Interviewer: The target is a carrier domain-containing protein from bacteria.

Target sequence: MVASTTVCGSTSWRRSTRKSEMQGATDLQGRITRLFADRLNLEIPSAETDLFETGALDSMGFVELLAQLEREFRVEVALGDIEMDNFRSIARIADFVAARLRVQETA

Starting minibinder: QRYEEYFRRLIRLIPRLRKSEPIDVYYERVRKDGREYLILYLIFEENGRTRTLRFIYEVEDGNLYMIGFEAQ

Computed backbone of the complex, before any changes:
């Protein structure tokens, strides 16, 4: 019987995992879902739930949502960004946040 | 129904978003097809230009239900 010998080499590599690797919209959706639960006391059943048609957000909740998004993600919401389609669902909000984060980063 | 306290509370939150207070605020009541609506107007001045944020509500049994908002 031939014994197998494991070659033990010196492995001096440094794995650098950049946090600039793409954070999927699904990851942001999870964070925003938790933001709704923790800050707005709203349990939203899915990322595609229509927040206005269902009545989940009123105007107070909407303004509070925008303030919490700016605080959580360090993004700025301009007046021209304020339209229902941008904030109609958690999925849409995630897309909005992702787009604003990309603009604010230096490439 | 007195909506002014509700709108006053909302307006108090706006500087957290806009970094400035509106230069004018008013609302109008609209009745159409047996339904009652309120439209809140928030007027801002930005770079010498007037910008308007509107909140559109349907009124039901003295309660406001936001059905739309838009900025111009």
């Amino acid at each position: 019987m031939v014994a197998s010998t494991t070659v033990c080499g010196s492995t001096s590599w440094r794995r650098s995992t950049r946090k600039s690797e793409m954070q999927g919209a699904t990851d942001l959706q999870g964070r925003i879902t938790r933001l709704f639960a923790d800050r707005l006391n709203l349990e939203i059943p899915s990322a595609e739930t229509d927040l206005f048609e269902t009545g989940a957000l009123d105007s107070m909740g909407f303004v509070e949502l925008l303030a919490q998004l700016e605080r959580e993600f360090r993004v700025e919401v301009a007046l021209g960004d304020i339209e229902m389609d941008n904030f109609r669902s958690i999925a849409r909000i995630a897309d909005f946040v992702a787009a604003r984060l990309r603009v604010q980063e230096t490439a | 129904q007195r909506y002014e306290e509700y709108f006053r509370r909302l307006i108090r939150l706006i500087p957290r978003l806009r970094k400035s207070e509106p230069i004018d605020v008013y609302y109008e009541r609209v009745r159409k097809d047996g339904r009652e609506y309120l439209i809140l107007y928030l007027i801002f001045e930005e770079n010498g230009r007037t910008r308007t944020l509107r909140f559109i509500y349907e009124v039901e049994d003295g309660n406001l239900y936001m059905i739309g908002f838009e900025a111009q």

Designer: Every structure here is computed, and every effect on binding is a call based on how a modelled interface is rated, not a measurement.

Interviewer: Do the binder substitutions Met66 to Leu and Phe69 to Met leave the target bound more firmly than the starting design does?

Designer: Yes, more firmly in the prediction, so both carry forward. On the binder's fourth strand, Leu66 keeps the target's Phe52 and Ser59, trading Asp58 for Met84. Met69 retains the target's Phe52, Phe62 and Met84 but releases Ile82 and Glu83, while binder Phe44 gains target Leu79. The pair may fit this hydrophobic patch better, though neither can be credited alone.

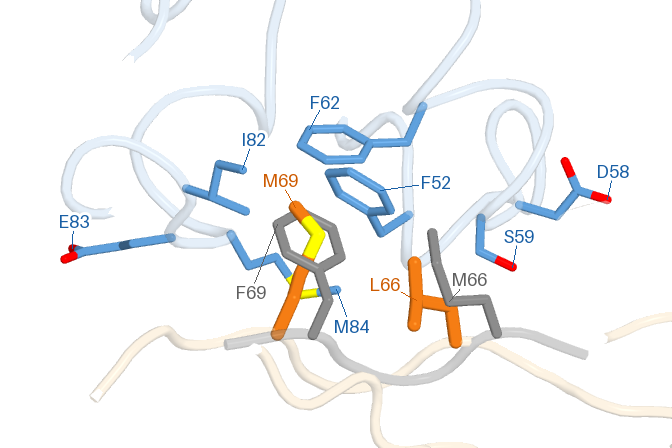
Met66 to Leu and Phe69 to Met near target Phe52, Phe62 and Met84, with old side chains gray, new ones orange and target residues blue. The close-ups each come from a single predicted structure, whose polar contacts are dashed; the description keeps to bonds found in a majority of the models.

Interviewer: By your best estimate, do Met69 to Tyr and Glu70 to Phe strengthen, weaken or preserve binding?

Designer: They weaken it greatly, by this estimate, and no reliable complex emerges. Binder Glu70 only grazes target Ile82, but Met69 sits among the target's Phe52, Phe62 and Met84. The original Phe fits there, so I would suspect the tyrosine hydroxyl or the bulk at 70 before the ring itself.

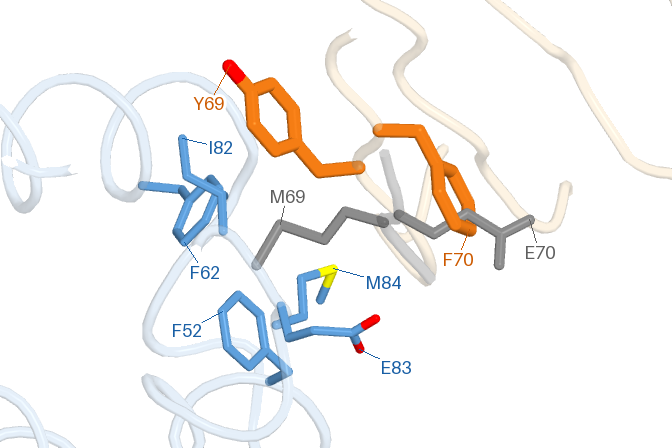
Met69 to Tyr and Glu70 to Phe beside target Phe52, Phe62, Ile82 and Met84.

Interviewer: Consider Arg9 to Tyr with Phe55 to Arg. Does that raise, lower or preserve binding?

Designer: It sharply lowers predicted binding, leaving the binder's placement uncertain. Arg9, on the binder's first helix, lies against target Met60. Phe55, on its third strand, covers target Ser59 and Phe62, where burying a charge would probably be costly.

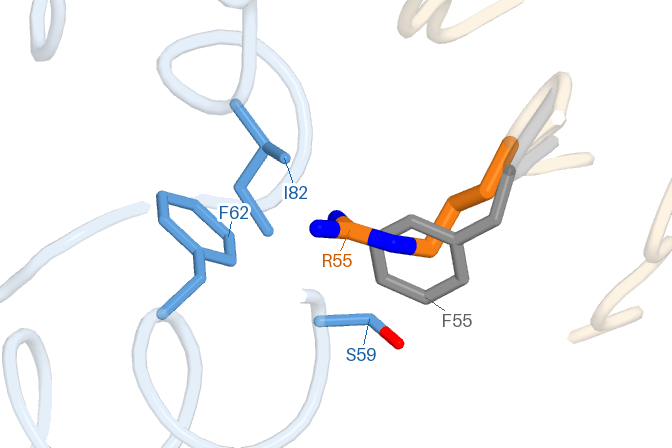
Phe55 to Arg, overlaid on the earlier pose, near target Ser59, Phe62 and Ile82.

Interviewer: What is your verdict on Leu17 to Met with Phe55 to His: a help, a hindrance or neither?

Designer: A major predicted hindrance, with no dependable binding geometry. Binder Leu17, in the first helix, meets the target's Leu66, and Met would keep that contact greasy. Histidine is smaller and more polar than Phe, so it may be a poor partner for target Phe62, although the two substitutions cannot be separated.

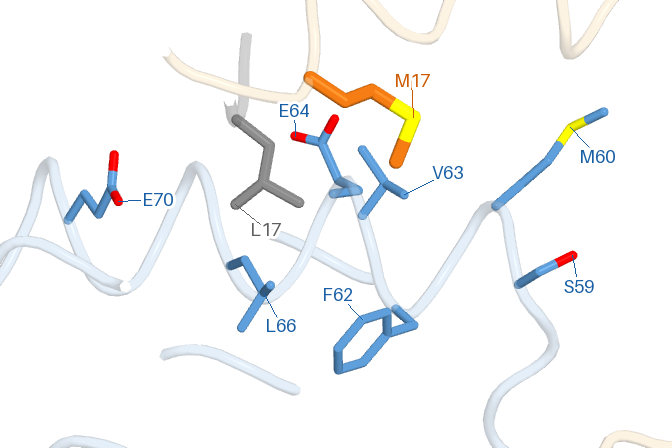
Leu17 to Met, overlaid on the earlier pose, near target Val63, Leu66 and Glu70.

Interviewer: Do Arg51 to Ile, Gly68 to Trp and Met69 to Glu hold the target more firmly than the best design so far?

Designer: No, far less firmly in the prediction, which finds no convincing arrangement. Binder Arg51 rests on target Leu79, and Gly68 just brushes target Met84. Trp may have no room there, and Glu69 would bring a charge into the hydrophobic patch around target Phe52 and Phe62.

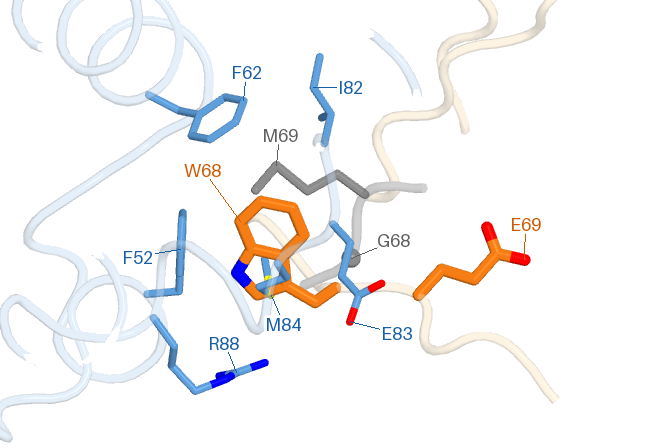
Met69 to Glu and Gly68 to Trp, overlaid on the earlier pose, near target Phe52, Phe62 and Met84.

Interviewer: Would you estimate that Arg9 to Lys, Leu13 to Lys and Glu70 to Ala strengthen, weaken or preserve binding?

Designer: They roughly preserve it, by this estimate, and are not adopted. Lys9 has less contact with target Met60 than Arg does. Lys13 keeps leucine's contact with Met60, presumably through its long carbon chain, and adds a salt bridge to target Glu64. Ala70 skims target Ile82 as before. Gains and losses may cancel.

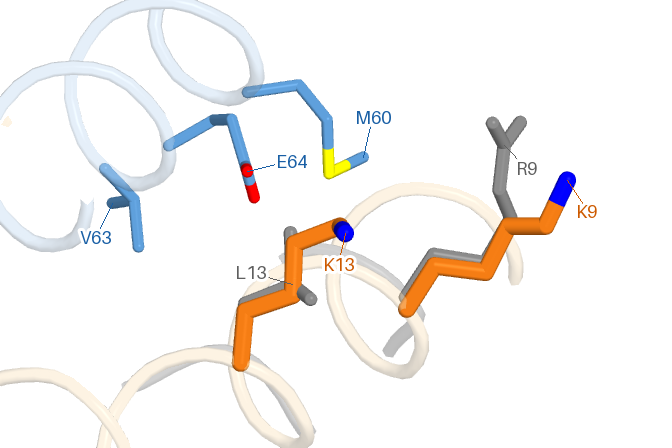
Leu13 to Lys and Arg9 to Lys beside target Met60, Val63 and Glu64.

Interviewer: Consider Arg9 to Val, Leu13 to Ala and Leu53 to Ala. Is binding raised, lowered or preserved?

Designer: It is lowered steeply in the model, with no trustworthy complex. All three side chains shrink. Binder positions 9 and 13 cover target Met60, and Leu53, on the third strand, covers target Leu79 and Ile82, so packing is probably stripped from two patches at once.

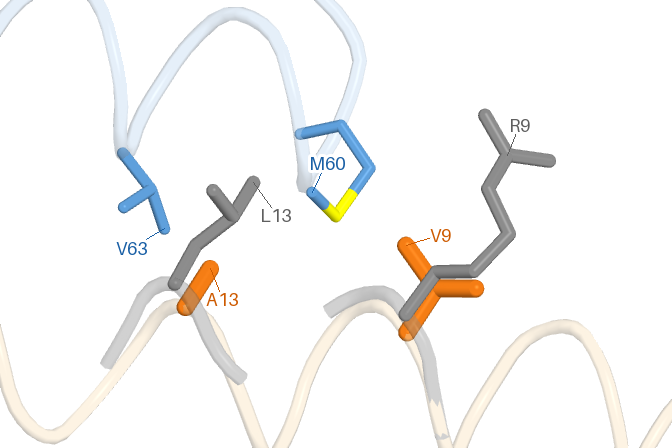
Leu13 to Ala and Arg9 to Val near target Met60 and Val63.

Interviewer: Are Tyr6 to Phe and Ala71 to Met a help, a hindrance or neither?

Designer: A large hindrance, as computed. In the first helix, Phe6 still touches target Met60 but lacks the hydroxyl for hydrogen bonds to target Asp58 and Ser59. Met71 keeps the contact with target Leu79, yet binder Arg51 and Leu53 lose theirs, suggesting that the longer side chain crowds them out.

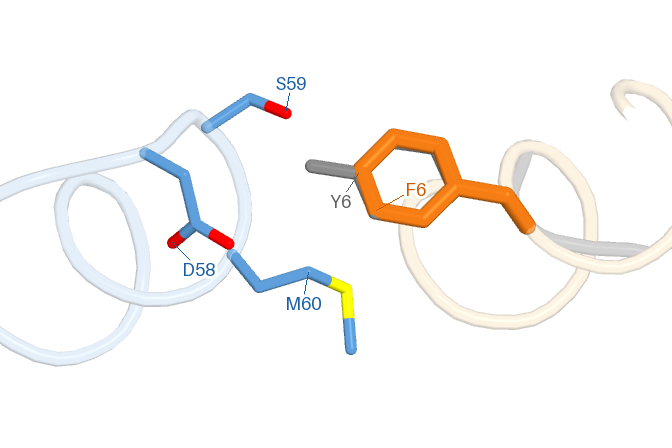
Tyr6 to Phe beside target Asp58, Ser59 and Met60.

Interviewer: With Leu10 to Glu and Arg18 to Pro, is the target bound more firmly?

Designer: No, much less firmly by prediction, and the binder finds no clear position. Binder Leu10 nestles against target Ser59, Met60 and Val63, a largely nonpolar spot ill suited to a carboxylate. Arg18 leans on target Leu79, and proline would remove that reach and might distort the helix.

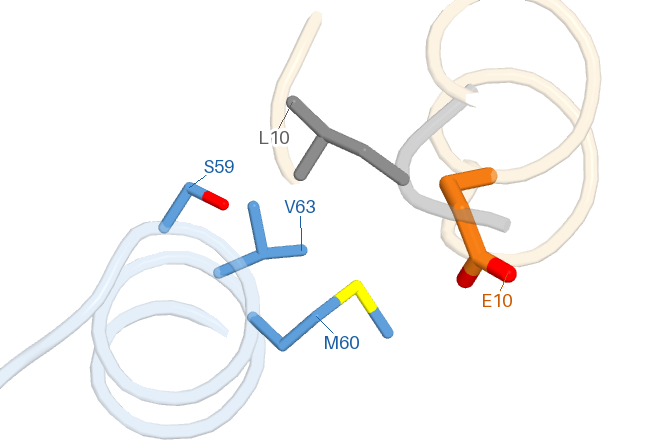
Leu10 to Glu near target Ser59, Met60 and Val63.

Interviewer: What is your estimate for Leu17 to Val with Glu70 to Asp: stronger, weaker or unchanged?

Designer: Stronger, by this estimate, and this becomes the best design so far. Where Leu17 meets only the target's Leu66, Val17 also touches Val63 and Ala67. Asp70 still only grazes target Ile82, but neighbouring Met69 gains contact with target Glu83 and a backbone hydrogen bond to Met84. The shorter side chains may let the binder settle closer.

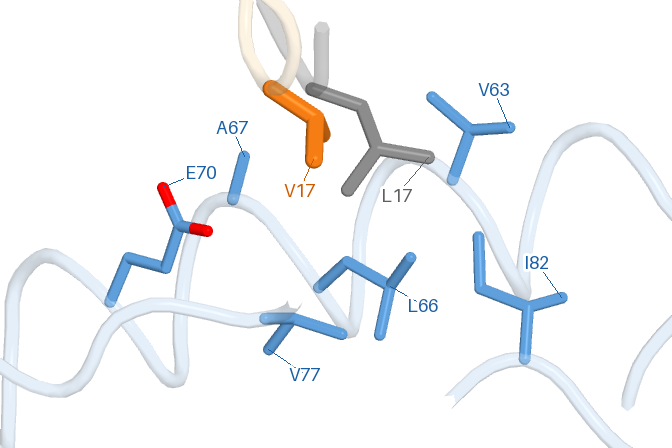
Leu17 to Val beside target Val63, Leu66 and Ala67.

Interviewer: Consider Arg9 to Lys with Tyr57 to Gln. Does binding rise, fall or hold?

Designer: Predicted binding falls a long way. Lys9 stays on target Met60, and Gln57, on the third strand, keeps the hydrogen bond to target Ser59 and adds one to its backbone. Binder Tyr6 gains bonds too. However, binder Leu10 and Leu66 lose Ser59, and Leu13 loses Met60. Since Lys9 is tolerated in an earlier round, I suspect the missing ring, whose packing extra hydrogen bonds may not replace.

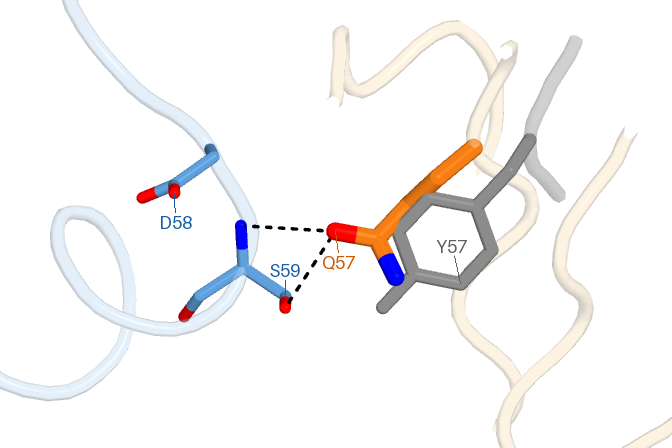
Tyr57 to Gln beside target Asp58 and Ser59.

Interviewer: Your verdict on Tyr6 to His with Ala71 to Phe: help, hindrance or neither?

Designer: A severe hindrance in the prediction. His6 keeps the hydrogen bond to target Ser59 but loses Asp58 and Met60. Phe71 reaches target Gly80 as well as Leu79. Binder Leu10 and Leu13 gain target Val63, but Val17 loses it, and Met69's backbone bond to target Met84 disappears. Bulk at 71 may push that strand away.

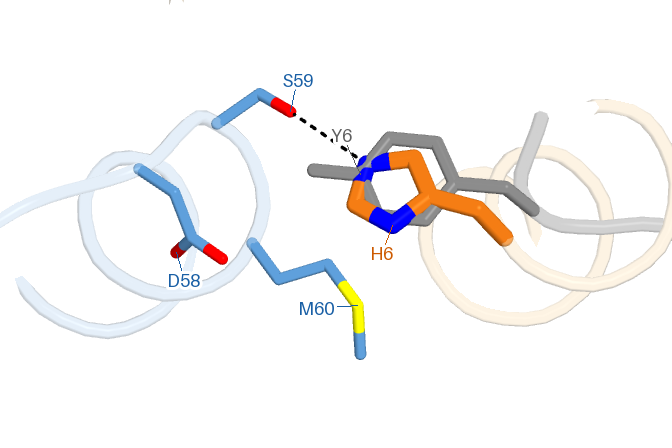
Tyr6 to His near target Asp58, Ser59 and Met60.

Interviewer: Do Ile14 to Met and the binder's Leu66 to Arg give a firmer hold than the best design so far?

Designer: No, a far looser one, as modelled. Met14 makes fuller contact with target Val63, and binder Lys19 gains a salt bridge to the target's Glu70. But Arg66 abandons target Phe52, Ser59 and Met84, while hydrogen bonds from binder Tyr6 to Asp58 and Met69 to Met84 vanish. That patch seems to disfavor charge.

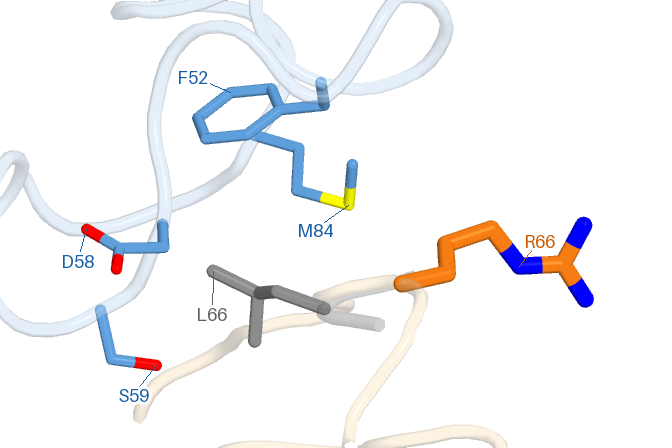
Binder Leu66 to Arg near target Phe52, Ser59 and Met84.

Interviewer: Would Arg9 to Asn, Leu38 to Ile and Tyr57 to Phe strengthen, weaken or preserve binding?

Designer: They weaken it markedly, by this estimate. Asn9 hardly reaches target Met60, and position 38 makes no lasting target contact either way. Phe57 still rests on target Ser59 but cannot hydrogen bond to it, and binder Tyr6 loses its bond to target Asp58. Tyr57 may be useful for both its ring and its hydroxyl.

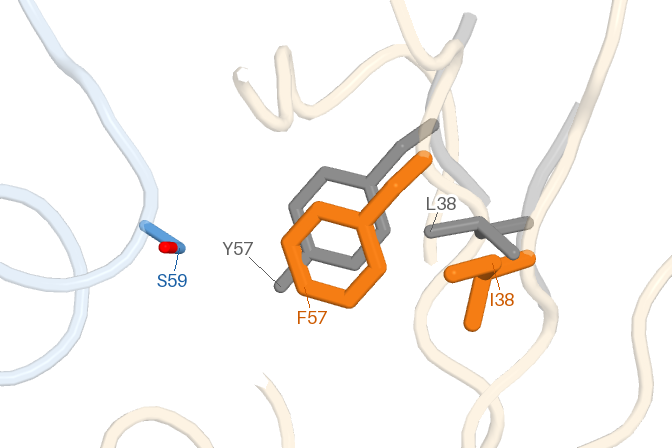
Tyr57 to Phe and Leu38 to Ile, shown with target Ser59.

Interviewer: Consider Arg9 to Phe and Leu13 to Val. Do they raise, lower or preserve binding?

Designer: They lower it heavily in the prediction. Phe9 keeps the contact with target Met60, while Val13 moves from Met60 to Val63. Valine may be too short to cover Met60, but that small difference does not really explain so large a drop.

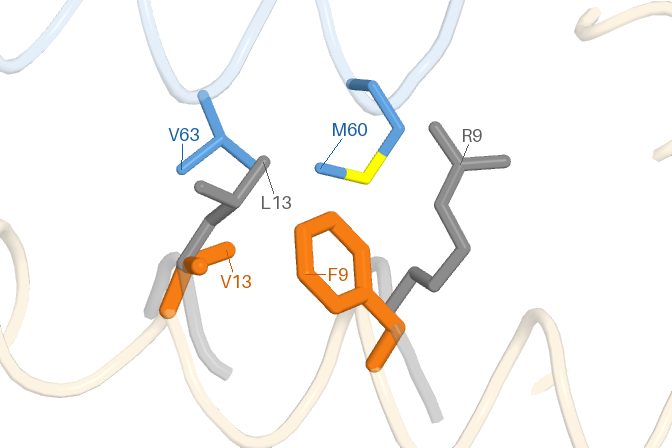
Leu13 to Val and Arg9 to Phe beside target Met60 and Val63.

Interviewer: Is Leu13 to Tyr with Glu46 to Lys a help, a hindrance or neither?

Designer: A substantial predicted hindrance. Tyr13 keeps target Met60, adds Val63 and hydrogen bonds to Glu64, while Lys46 loses a slight touch on target Leu79. The binder shifts, separating its Tyr6 from target Met60, Arg16 from Glu64 and Val17 from the target's Leu66. The large ring may win contacts at its neighbours' expense.

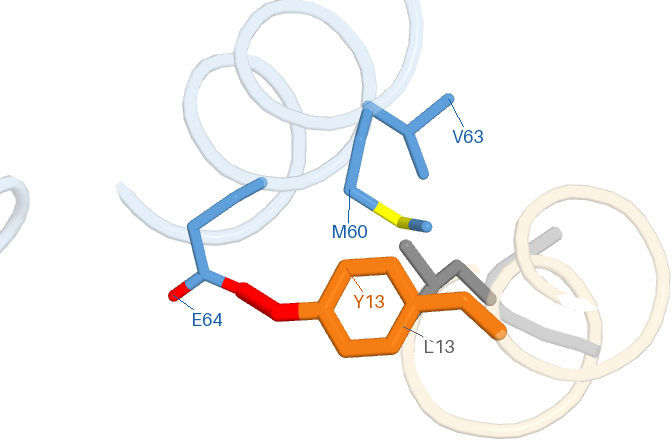
Leu13 to Tyr beside target Met60, Val63 and Glu64.

Interviewer: Do Leu10 to Ile and Glu46 to Arg leave the target more firmly bound?

Designer: No, far less firmly, the model predicts. Ile10 keeps target Met60 but loses Ser59, and Arg46, on the second strand, drops away from target Leu79, although binder Ile14 gains target Val63. Branching near the backbone may fit poorly at 10, or a positive charge may be unwelcome at 46.

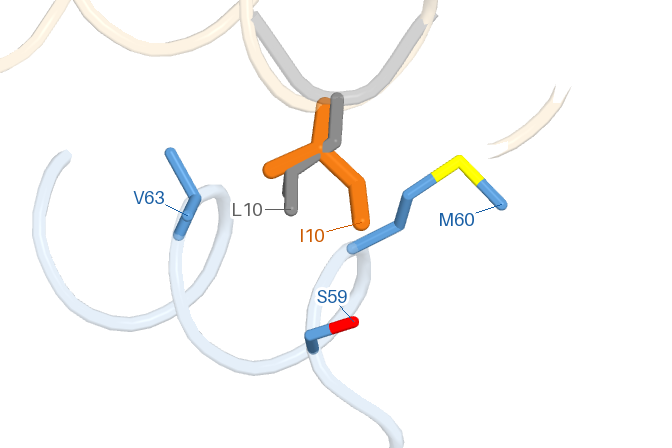
Leu10 to Ile near target Ser59, Met60 and Val63.

Interviewer: By your estimate, do Leu10 to Phe, Pro15 to Ser and Ile43 to Val strengthen, weaken or preserve binding?

Designer: They strengthen it, by this estimate, and are kept. Phe10 spans target Ser59 and Met60 and adds Val63, which binder Leu13 and Ile14 now also press against. That apparently outweighs losing Tyr6's hydrogen bond to target Ser59, Arg16's salt bridge to Glu64 and Val17's contact with the target's Leu66. Positions 15 and 43 make no steady target contact, but could matter through the fold.

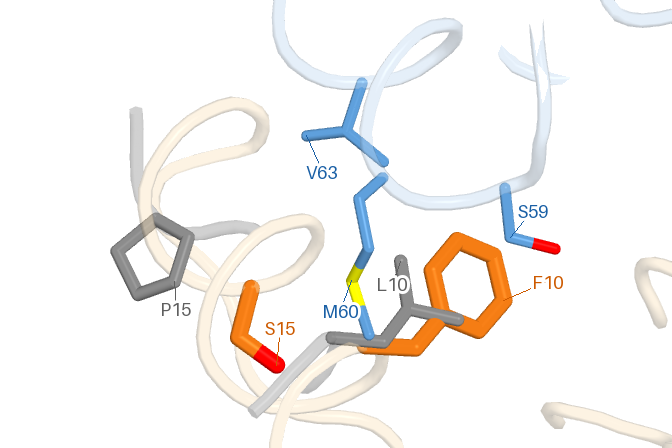
Leu10 to Phe and Pro15 to Ser, shown with target Ser59, Met60 and Val63.

Interviewer: Which design is best overall?

Designer: That last one. Its modelled interface is confident, and its predicted binding is far better than the starting design's.

Final sequence: QRYEEYFRRFIRLISRVRKSEPIDVYYERVRKDGREYLILYLVFEENGRTRTLRFIYEVEDGNLYLIGMDAQ

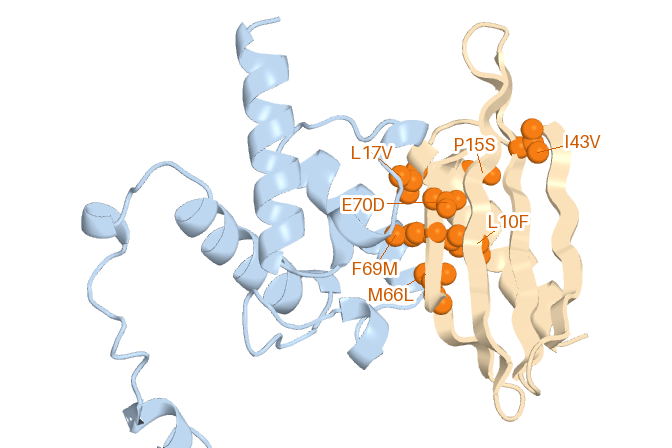
The final complex, with the target pale blue, the binder pale orange and side chains that differ from the start as orange spheres.

Interviewer: What does this target want from a binder?

Designer: The predictions favor close hydrophobic packing on three patches. Over target Met60 and Val63, they favor the binder's Tyr6, Phe10, Leu13, Ile14 and a compact Val17, with a long side chain such as Arg at 9. Against target Phe52, Phe62 and Met84, they favor nonpolar Phe55, Leu66 and Met69. Around target Leu79 and Ile82, they favor Leu53 and a small Ala71, with Arg18, Phe44, Glu46 and Arg51 also lining Leu79. Binder Tyr57 hydrogen bonds to target Ser59, and the backbone at 69 and 71 bonds to target Met84 and Ile82.

They disfavor designs with charge at binder positions 10, 55, 66 or 69, bulk at 68 or 71, positive charge at 46, a short or aromatic side chain at 13, or a replacement for Tyr6 or Tyr57. Every round changes several residues together, so these preferences are inferences, but added polar contacts repeatedly fail to make up for lost packing in the predictions.